# Side-chain swaps in a nanobody directed at a CutC homolog

The target was the copper homeostasis protein CutC homolog of Fructilactobacillus lindneri, represented by this sequence: MSFIEPLIDCFSALPSAAGTTKMRVAIANNKMTPSRGLIAEATKYVHEKQKSLDVWINANQDTSVFNDSEIKIMEDDLFQCQELGVDGVLIGATTKDHQIDKEAMQILIGASAGMEIFFTSF

The starting binder was a 125-residue nanobody: QVQLVESGGGSVQAGGSLRLSCAASGNISSIKLMGWFRQGPGKEREGVASIIPSLDIPYYTDSVKGRFTISQDNAKNTIYLQMNSLKPEDTAMYFCAGAEKISLKALYNGRADYWGRGTQVTVSS

In silico complex, binder last:
Amino acid sequence: MSFIEPLIDCFSALPSAAGTTKMRVAIANNKMTPSRGLIAEATKYVHEKQKSLDVWINANQDTSVFNDSEIKIMEDDLFQCQELGVDGVLIGATTKDHQIDKEAMQILIGASAGMEIFFTSF
Amino acid sequence: QVQLVESGGGSVQAGGSLRLSCAASGNISSIKLMGWFRQGPGKEREGVASIIPSLDIPYYTDSVKGRFTISQDNAKNTIYLQMNSLKPEDTAMYFCAGAEKISLKALYNGRADYWGRGTQVTVSS
């Protein structure tokens, strides 16, 4: 059995992704945090199918190394996901030398509250 | 099937220290989040501290922050709770818990998959 969930970048892909046997669907915007509108409507859609919605949280494209402003953006995105009823989030922060950024991860995991956390960069 | 076994409880005077251990055995690869809970006389069980073993990142409730330290020894599949500056209100049965999902709020709301039997800590004034 595969543990990989479908990952989509636009709403039009959602019916196909939610039509599989997988119980979770992930959304992104090309590996960045998708818009609030997409998160809200995708969450509503998959919940009507009794499935879970996961959101890719990343304030920068093609990197897992974040400055303080980017961490703050991601923290605010996590709070928004919680308000919208998102089930899980995908996060990962690393240092420039490819180690776990423990300080960043502690902040981001702390901001995830009740959502389930999956790791992207480890 | 996972087994969690606590040890290190006992009686101590206020201001003293104790170190609790929780050894995990069985299918422990399924555990993504571990923590310590306590239940005092006539009180509901409450979370104390937790750790994400893969990242070695700890979290604490406000009442123990600065006094308690959670840590781990991955070679022994064991987590620890170092309890310093103990107060009579820390008197409780302390439980080790483990979860297959990383959700801090769910854990502290008592939604853990595995529980130990507990070890008693008594702090006298």
């Amino acid at each position: 059995m595969s543990f990989i969930e479908p990952l989509i970048d636009c709403f039009s892909a959602l019916p196909s992704a939610a039509g599989t046997t997988k119980m979770r669907v992930a959304i992104a915007n090309n590996k960045m945090t998708p818009s609030r509108g997409l998160i809200a409507e995708a969450t509503k859609y998959v919940h009507e199918k009794q499935k879970s919605l996961d959101v890719w949280i990343n304030a920068n494209q093609d990197t897992s190394v974040f400055n303080d402003s980017e961490i703050k953006i991601m923290e605010d995105d996590l709070f928004q996901c919680q308000e919208l009823g998102v089930d899980g989030v995908l996060i990962g922060a690393t240092t420039k030398d490819h180690q776990i950024d423990k300080e960043a991860m502690q902040i981001l995991i702390g901001a995830s509250a009740g959502m389930e956390i999956f790791f992207t960069s480890f | 099937q996972v087994q969690l076994v606590e040890s290190g409880g006992g009686s101590v005077q206020a201001g003293g220290s104790l170190r609790l251990s929780c050894a995990a055995s069985g299918n422990i690869s399924s555990i993504k989040l571990m923590g310590w809970f306590r239940q005092g006389p006539g009180k509901e069980r409450e979370g104390v501290a937790s750790i994400i073993p893969s990242l070695d990142i700890p979290y604490y409730t406000d009442s123990v922050k600065g006094r308690f330290t959670i840590s781990q020894d991955n070679a022994k599949n064991t987590i620890y709770l170092q309890m310093n500056s103990l107060k009579p209100e820390d008197t409780a049965m302390y439980f080790c818990a483990g979860a297959e999902k990383i959700s801090l709020k769910a854990l502290y709301n008592g939604r853990a998959d595995y529980w130990g039997r507990g070890t008693q800590v008594t702090v006298s004034s």

Residues were numbered sequentially along each chain, without an antibody numbering scheme. All structures and changes in binding were computed, and none was measured.

The site comprised a target helix bearing Lys102, Met105, Gln106 and Ile109, a loop through Ala113 to Met115, and a strand from Glu116 to Phe119, with Ile100, Phe122 and Arg24 nearby. The binder's CDR2 loop covered the helix and the adjacent hydrophobic residues, while CDR3 hydrogen-bonded to the backbone of the loop and strand. Each variant was made from the best design at that point, termed the parent.

## I52L/L55M/I57V/Y59S

In this binder, I52L/L55M/I57V/Y59S was predicted to reduce binding greatly. In the parent, these CDR2 residues covered the target helix and reached Ile100, Phe119 and Phe122. The variant could not be placed reliably on the target, and no single swap could be blamed.

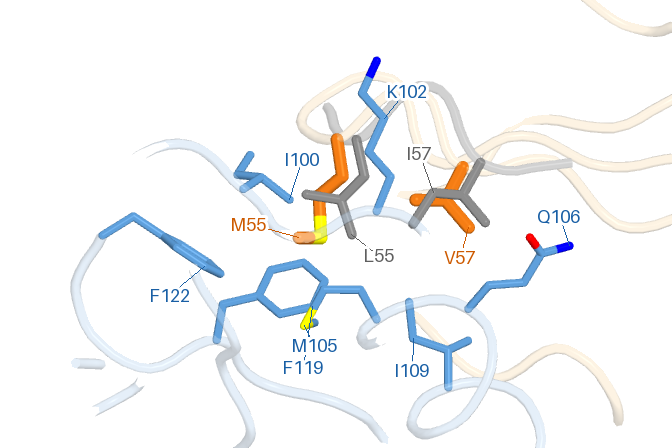
L55M and I57V near target Met105, Gln106 and Phe119, with old side chains in gray, new ones in orange and target residues in blue. In every panel, a dashed line is a polar contact in that particular model; the text follows the consensus of the predictions, so the two can differ.

## L104R

Relative to the parent, L104R was computed to be strongly detrimental. Leu104 in CDR3 had rested against target Ile109. Arginine instead met target Ala113 and bonded to its backbone, while binder Ile52 also left Ile109 and binder Tyr59 and Lys105 lost hydrogen bonds. A charged group probably suited this hydrophobic spot poorly.

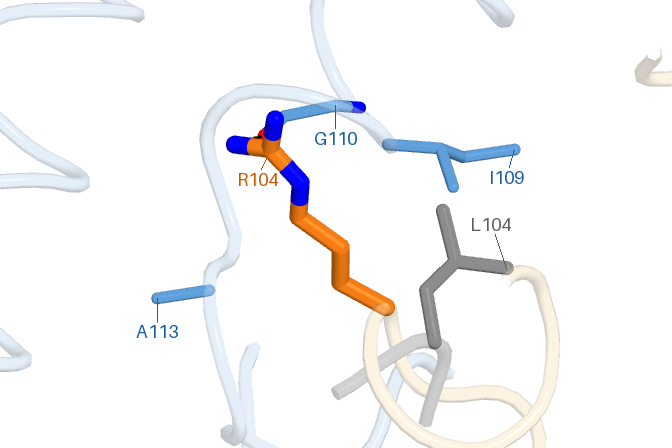
L104R beside target Ile109, Gly110 and Ala113.

## I57L/I102W/S103V/K105Q

For the binder carrying I57L/I102W/S103V/K105Q, modelled association was heavily disfavored. The swaps altered one helix contact and three CDR3 residues that had hydrogen-bonded to the backbone of target Ile117, Gly114 and Ala113. No dependable binding geometry emerged, so tryptophan's bulk and the loss of serine's hydroxyl remained only possible causes.

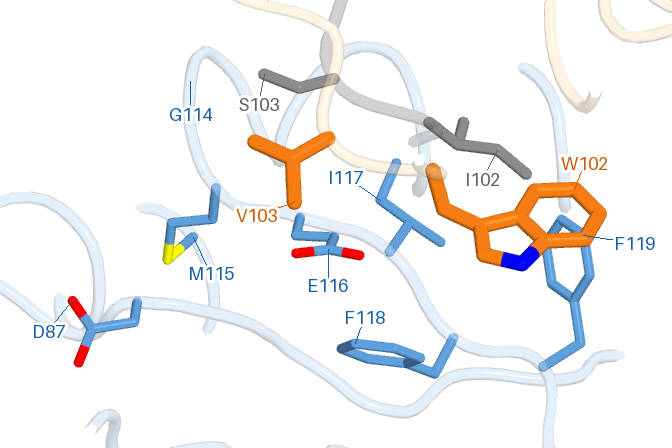
I102W and S103V, superposed on the parent's pose, near target Gly114, Ile117 and Phe119.

## L104P

With L104P, the binder was predicted to engage the target less readily. Proline kept the contact with target Ile109, but hydrogen bonds from binder Tyr59 to target Gln106 and from binder Lys105 to target Ala113 disappeared. Its ring may have constrained CDR3 unfavorably.

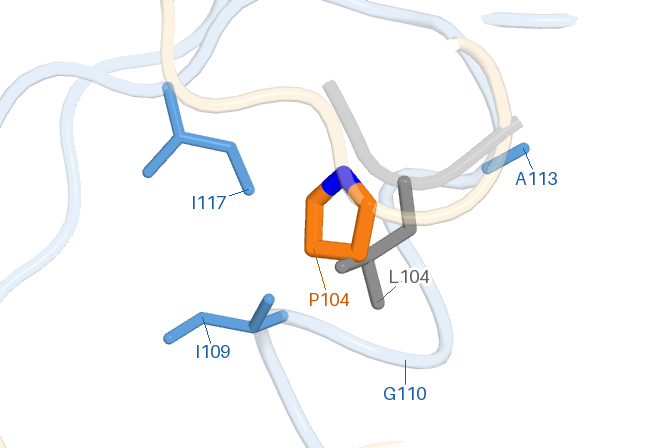
L104P among target Ile109, Ala113 and Ile117.

## L55V

Given L55V, the variant was expected to surpass the parent, and it became the new parent. Leu55 in CDR2 had touched target Ile100, Met105, Phe119 and Phe122. Valine kept only Ile100 and Phe119, but binder Ile52 now reached Phe119 too. The shorter side chain may have let the loop settle more closely on this hydrophobic patch.

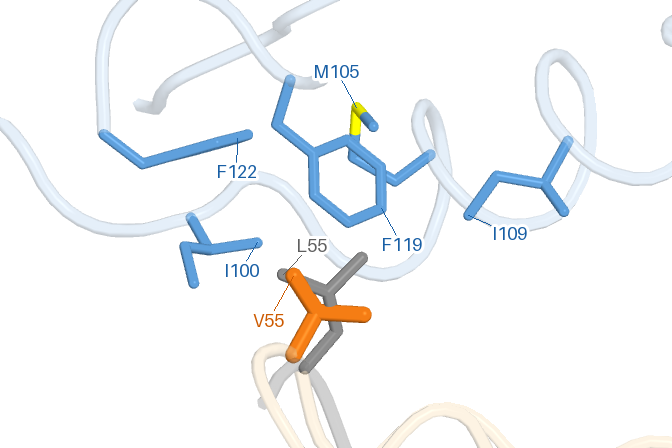
L55V near target Ile100, Met105, Phe119 and Phe122.

## Y59K

In this binder, Y59K left predicted binding essentially unaltered and was not kept. Tyr59 in CDR2 had lain against target Gln106 and Ile109 and bonded to the Gln106 backbone, whereas lysine only grazed Gln106 and Gly110. The tyrosine's contacts therefore appeared dispensable.

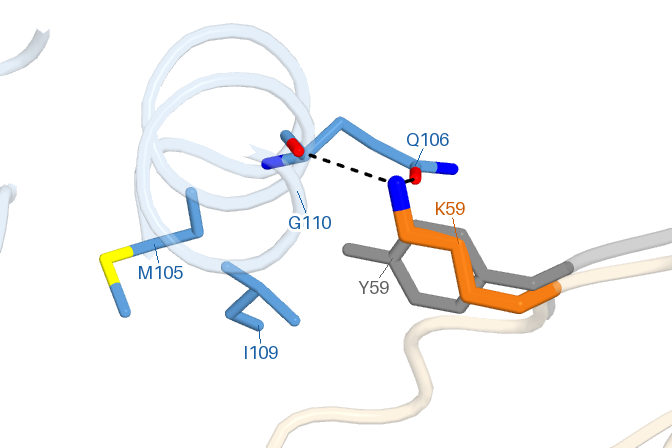
Y59K beside target Gln106, Ile109 and Gly110.

## S54R

S54R was computed to be neutral, and the parent stood. Ser54 in CDR2 had scarcely reached the target, while arginine lay against target Phe119 and Phe122. Binder Asp56 gained a backbone hydrogen bond to target Lys102 as binder Pro58 lost one to target Gln106, so gains and losses may have cancelled.

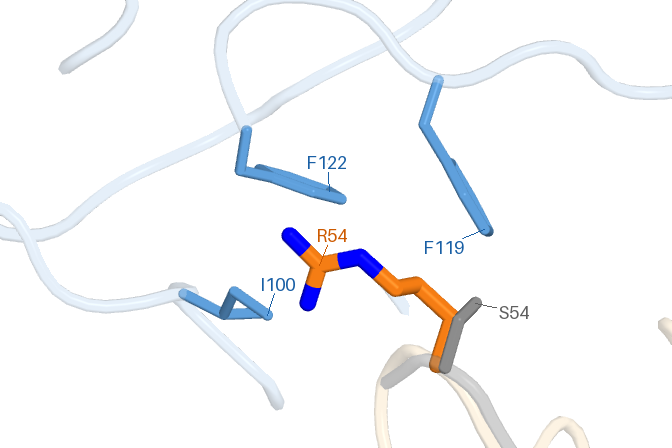
S54R near target Ile100, Phe119 and Phe122.

## I52L/S54K/K101G/L104N

For the binder carrying I52L/S54K/K101G/L104N, predicted association was far weaker than the parent's. Lys54 reached target Phe119 and Phe122, but Leu52 and Gly101 made only glancing contact. Asn104 exchanged packing against target Ile109 for hydrogen bonds to the backbone of Gly110 and Ala113. This shift resembled L104R, although its share of the loss was not isolated.

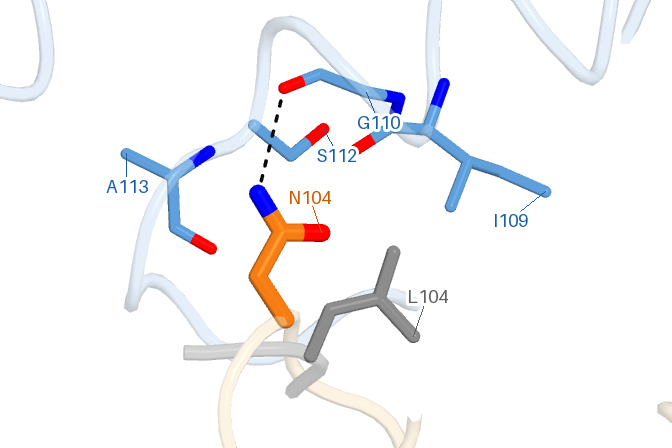
L104N beside target Ile109, Gly110 and Ala113.

## I102H

With I102H, the nanobody was expected to bind less readily. Like isoleucine at this CDR3 position, histidine paired with the backbone of target Ile117 and touched Ile117 and Phe119. Binder Lys101 even gained a salt bridge to target Glu116, though binder Ile57 left target Lys102. The contacts did not clearly explain the decline; histidine may have been too polar for this surface.

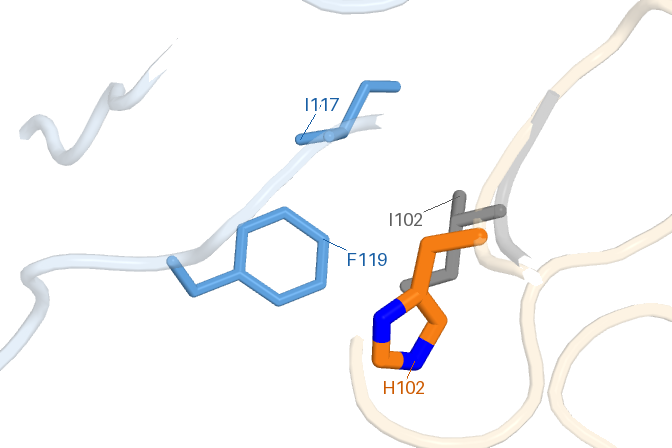
I102H against target Ile117 and Phe119.

## S54F/I57K/P58Y/Y59F

Given S54F/I57K/P58Y/Y59F, the variant was expected to fall far short of the parent. Binder Ile57, Pro58 and Tyr59 had all engaged target Gln106 on the helix. The remodelled CDR2 yielded no reliable complex, leaving the cause unresolved.

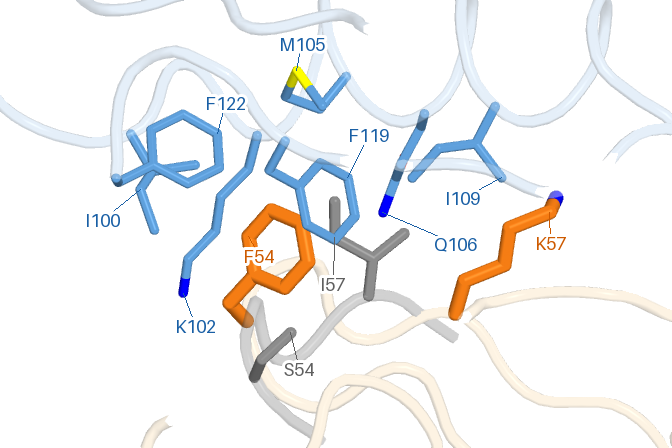
I57K and S54F near target Lys102, Met105, Gln106 and Phe119.

## I57H

In this binder, I57H alone sharply reduced predicted binding. Ile57 had nestled among target Lys102, Met105 and Gln106, and the histidine variant found no well-defined placement. This stretch of helix probably required an aliphatic partner for its methionine and the carbon chains of its polar residues.

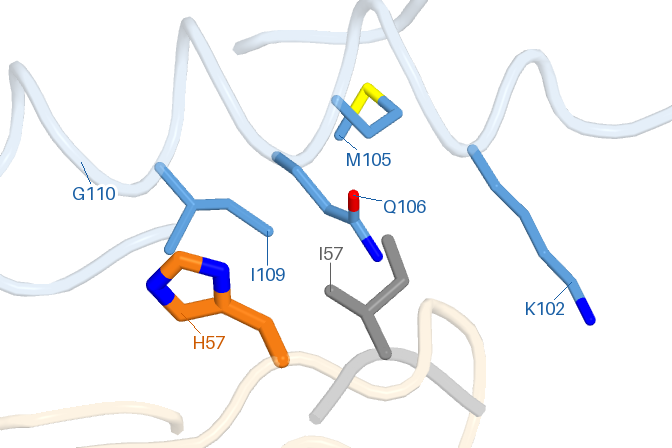
I57H beside target Lys102, Met105 and Gln106.

## K105H

Relative to the parent, K105H was modelled as neutral and was not retained. Lys105 in CDR3 had touched target Gly114, and histidine added packing against Ala113. This extra contact with the target loop apparently mattered little.

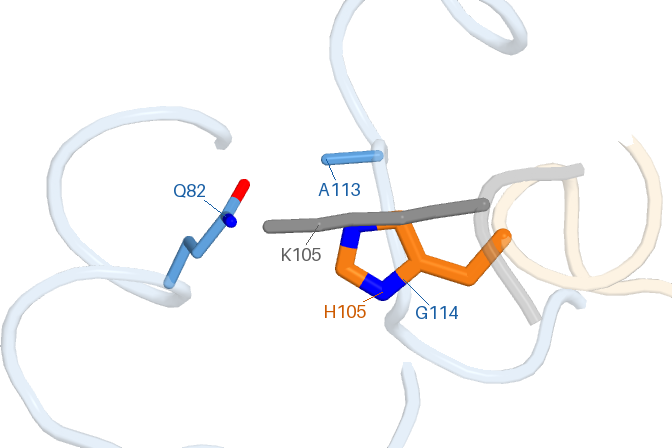
K105H near target Ala113 and Gly114.

## S54T/K101R/S103N/K105Y

For the binder carrying S54T/K101R/S103N/K105Y, computed association was favored over the parent, and all four swaps were carried forward. Thr54 packed against target Phe119 and Phe122, which serine had not. Where Lys101 had simply touched target Glu116, Arg101 added a salt bridge and reached Phe118, despite approaching the like charge of target Arg24. Asn103 preserved the hydrogen bond to target Gly114, and Tyr105 covered both Ala113 and Gly114.

In CDR2, Asp56 gained a backbone hydrogen bond to target Lys102, while binder Pro58 and Tyr59 lost their bonds to target Gln106. Fuller coverage of the strand plausibly outweighed these losses, but no swap could be credited individually.

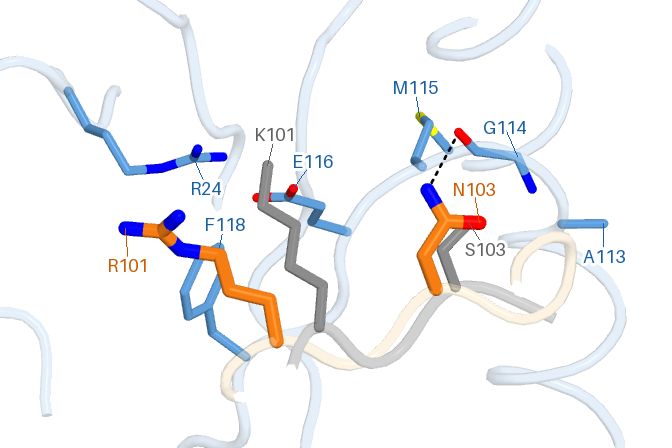
K101R and S103N near target Arg24, Gly114, Glu116 and Phe118.

## A112F

With A112F, the binder was predicted to engage the target more readily, and it became the parent. Neither alanine nor phenylalanine at this CDR3 position touched the target consistently, so the contacts offered no explanation. An indirect effect on loop conformation was possible.

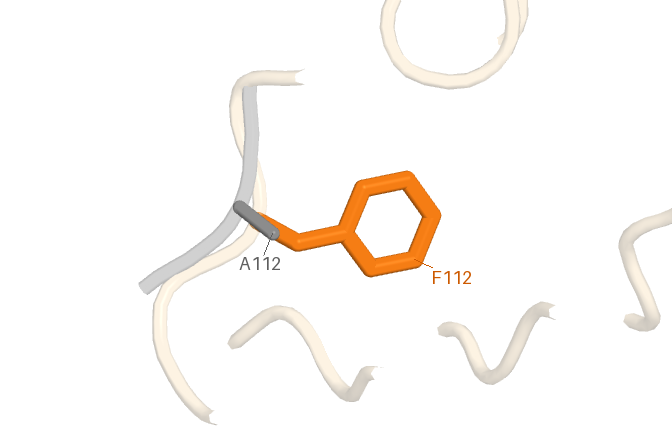
A112F in the binder, with no target residue close enough to be drawn.

## T54S/R101K/I102T/Y105R

Given T54S/R101K/I102T/Y105R, the variant was expected to fall short of the parent. Each position lost packing: Ser54 against target Phe119 and Phe122, Lys101 against Phe118, Thr102 against Phe119 and Arg105 against Ala113. The salt bridge to target Glu116 also vanished. Restored hydrogen bonds to target Gln106 evidently did not compensate.

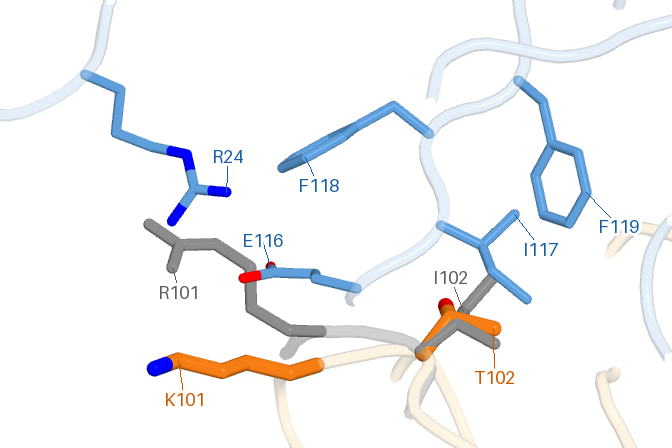
I102T and R101K beside target Glu116, Ile117, Phe118 and Phe119.

## D56S/R101K/I102N/L104A

In this binder, D56S/R101K/I102N/L104A greatly reduced modelled binding. Ser56 and Lys101 lacked the parent's salt bridges to target Lys102 and Glu116. Asn102 kept its backbone pairing but lost target Phe119, and Ala104 shifted from target Ile109 to Ala113. Charge pairing and hydrophobic packing were lost together, so their effects could not be separated.

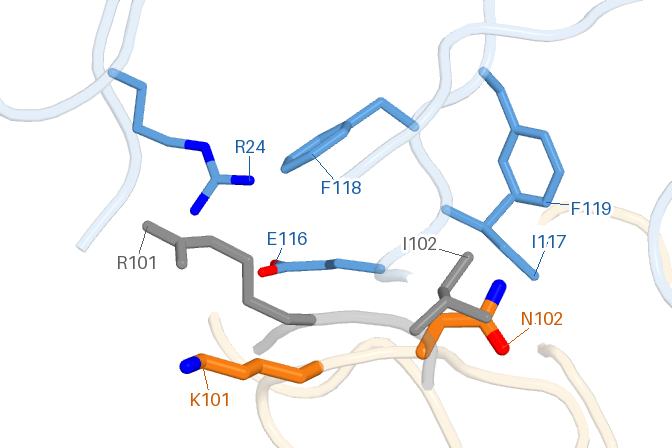
I102N and R101K beside target Glu116, Ile117, Phe118 and Phe119.

## The resulting design: S54T/L55V/K101R/S103N/K105Y/A112F

The best design combined L55V, S54T/K101R/S103N/K105Y and A112F. It was predicted to bind far better than the starting nanobody, with a confidently modelled interface.

Its sequence was: QVQLVESGGGSVQAGGSLRLSCAASGNISSIKLMGWFRQGPGKEREGVASIIPTVDIPYYTDSVKGRFTISQDNAKNTIYLQMNSLKPEDTAMYFCAGAERINLYALYNGRFDYWGRGTQVTVSS

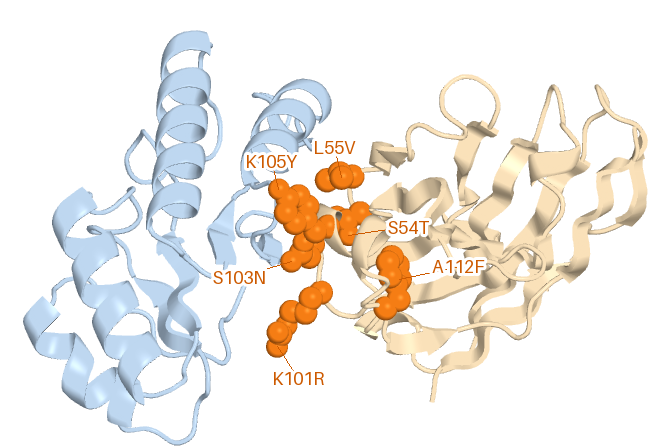
The final complex, with the target in pale blue, the binder in pale orange and side chains that differ from the start as orange spheres.

Against the target helix and hydrophobic patch, the predictions favored aliphatic binder residues: Ile57 against Met105, Ile52 and Leu104 against Ile109, and the compact Val55 against Ile100 and the phenylalanines. Along the strand, they favored binder Ile102, which combined backbone pairing with nonpolar packing against target Ile117 and Phe119. Salt bridges from binder Asp56 to target Lys102 and from binder Arg101 to target Glu116 flanked this core, although neither was tested alone. The binder's Thr54, Arg101, Asn103 and Tyr105 were favored as a set, and Phe112 despite lacking steady target contact.

The models tolerated single swaps at binder positions 54, 59 and 105, but argued against histidine at 57 or 102 and arginine or proline at 104. Overall, they favored keeping the aliphatic core intact over trading its packing for extra polar contacts.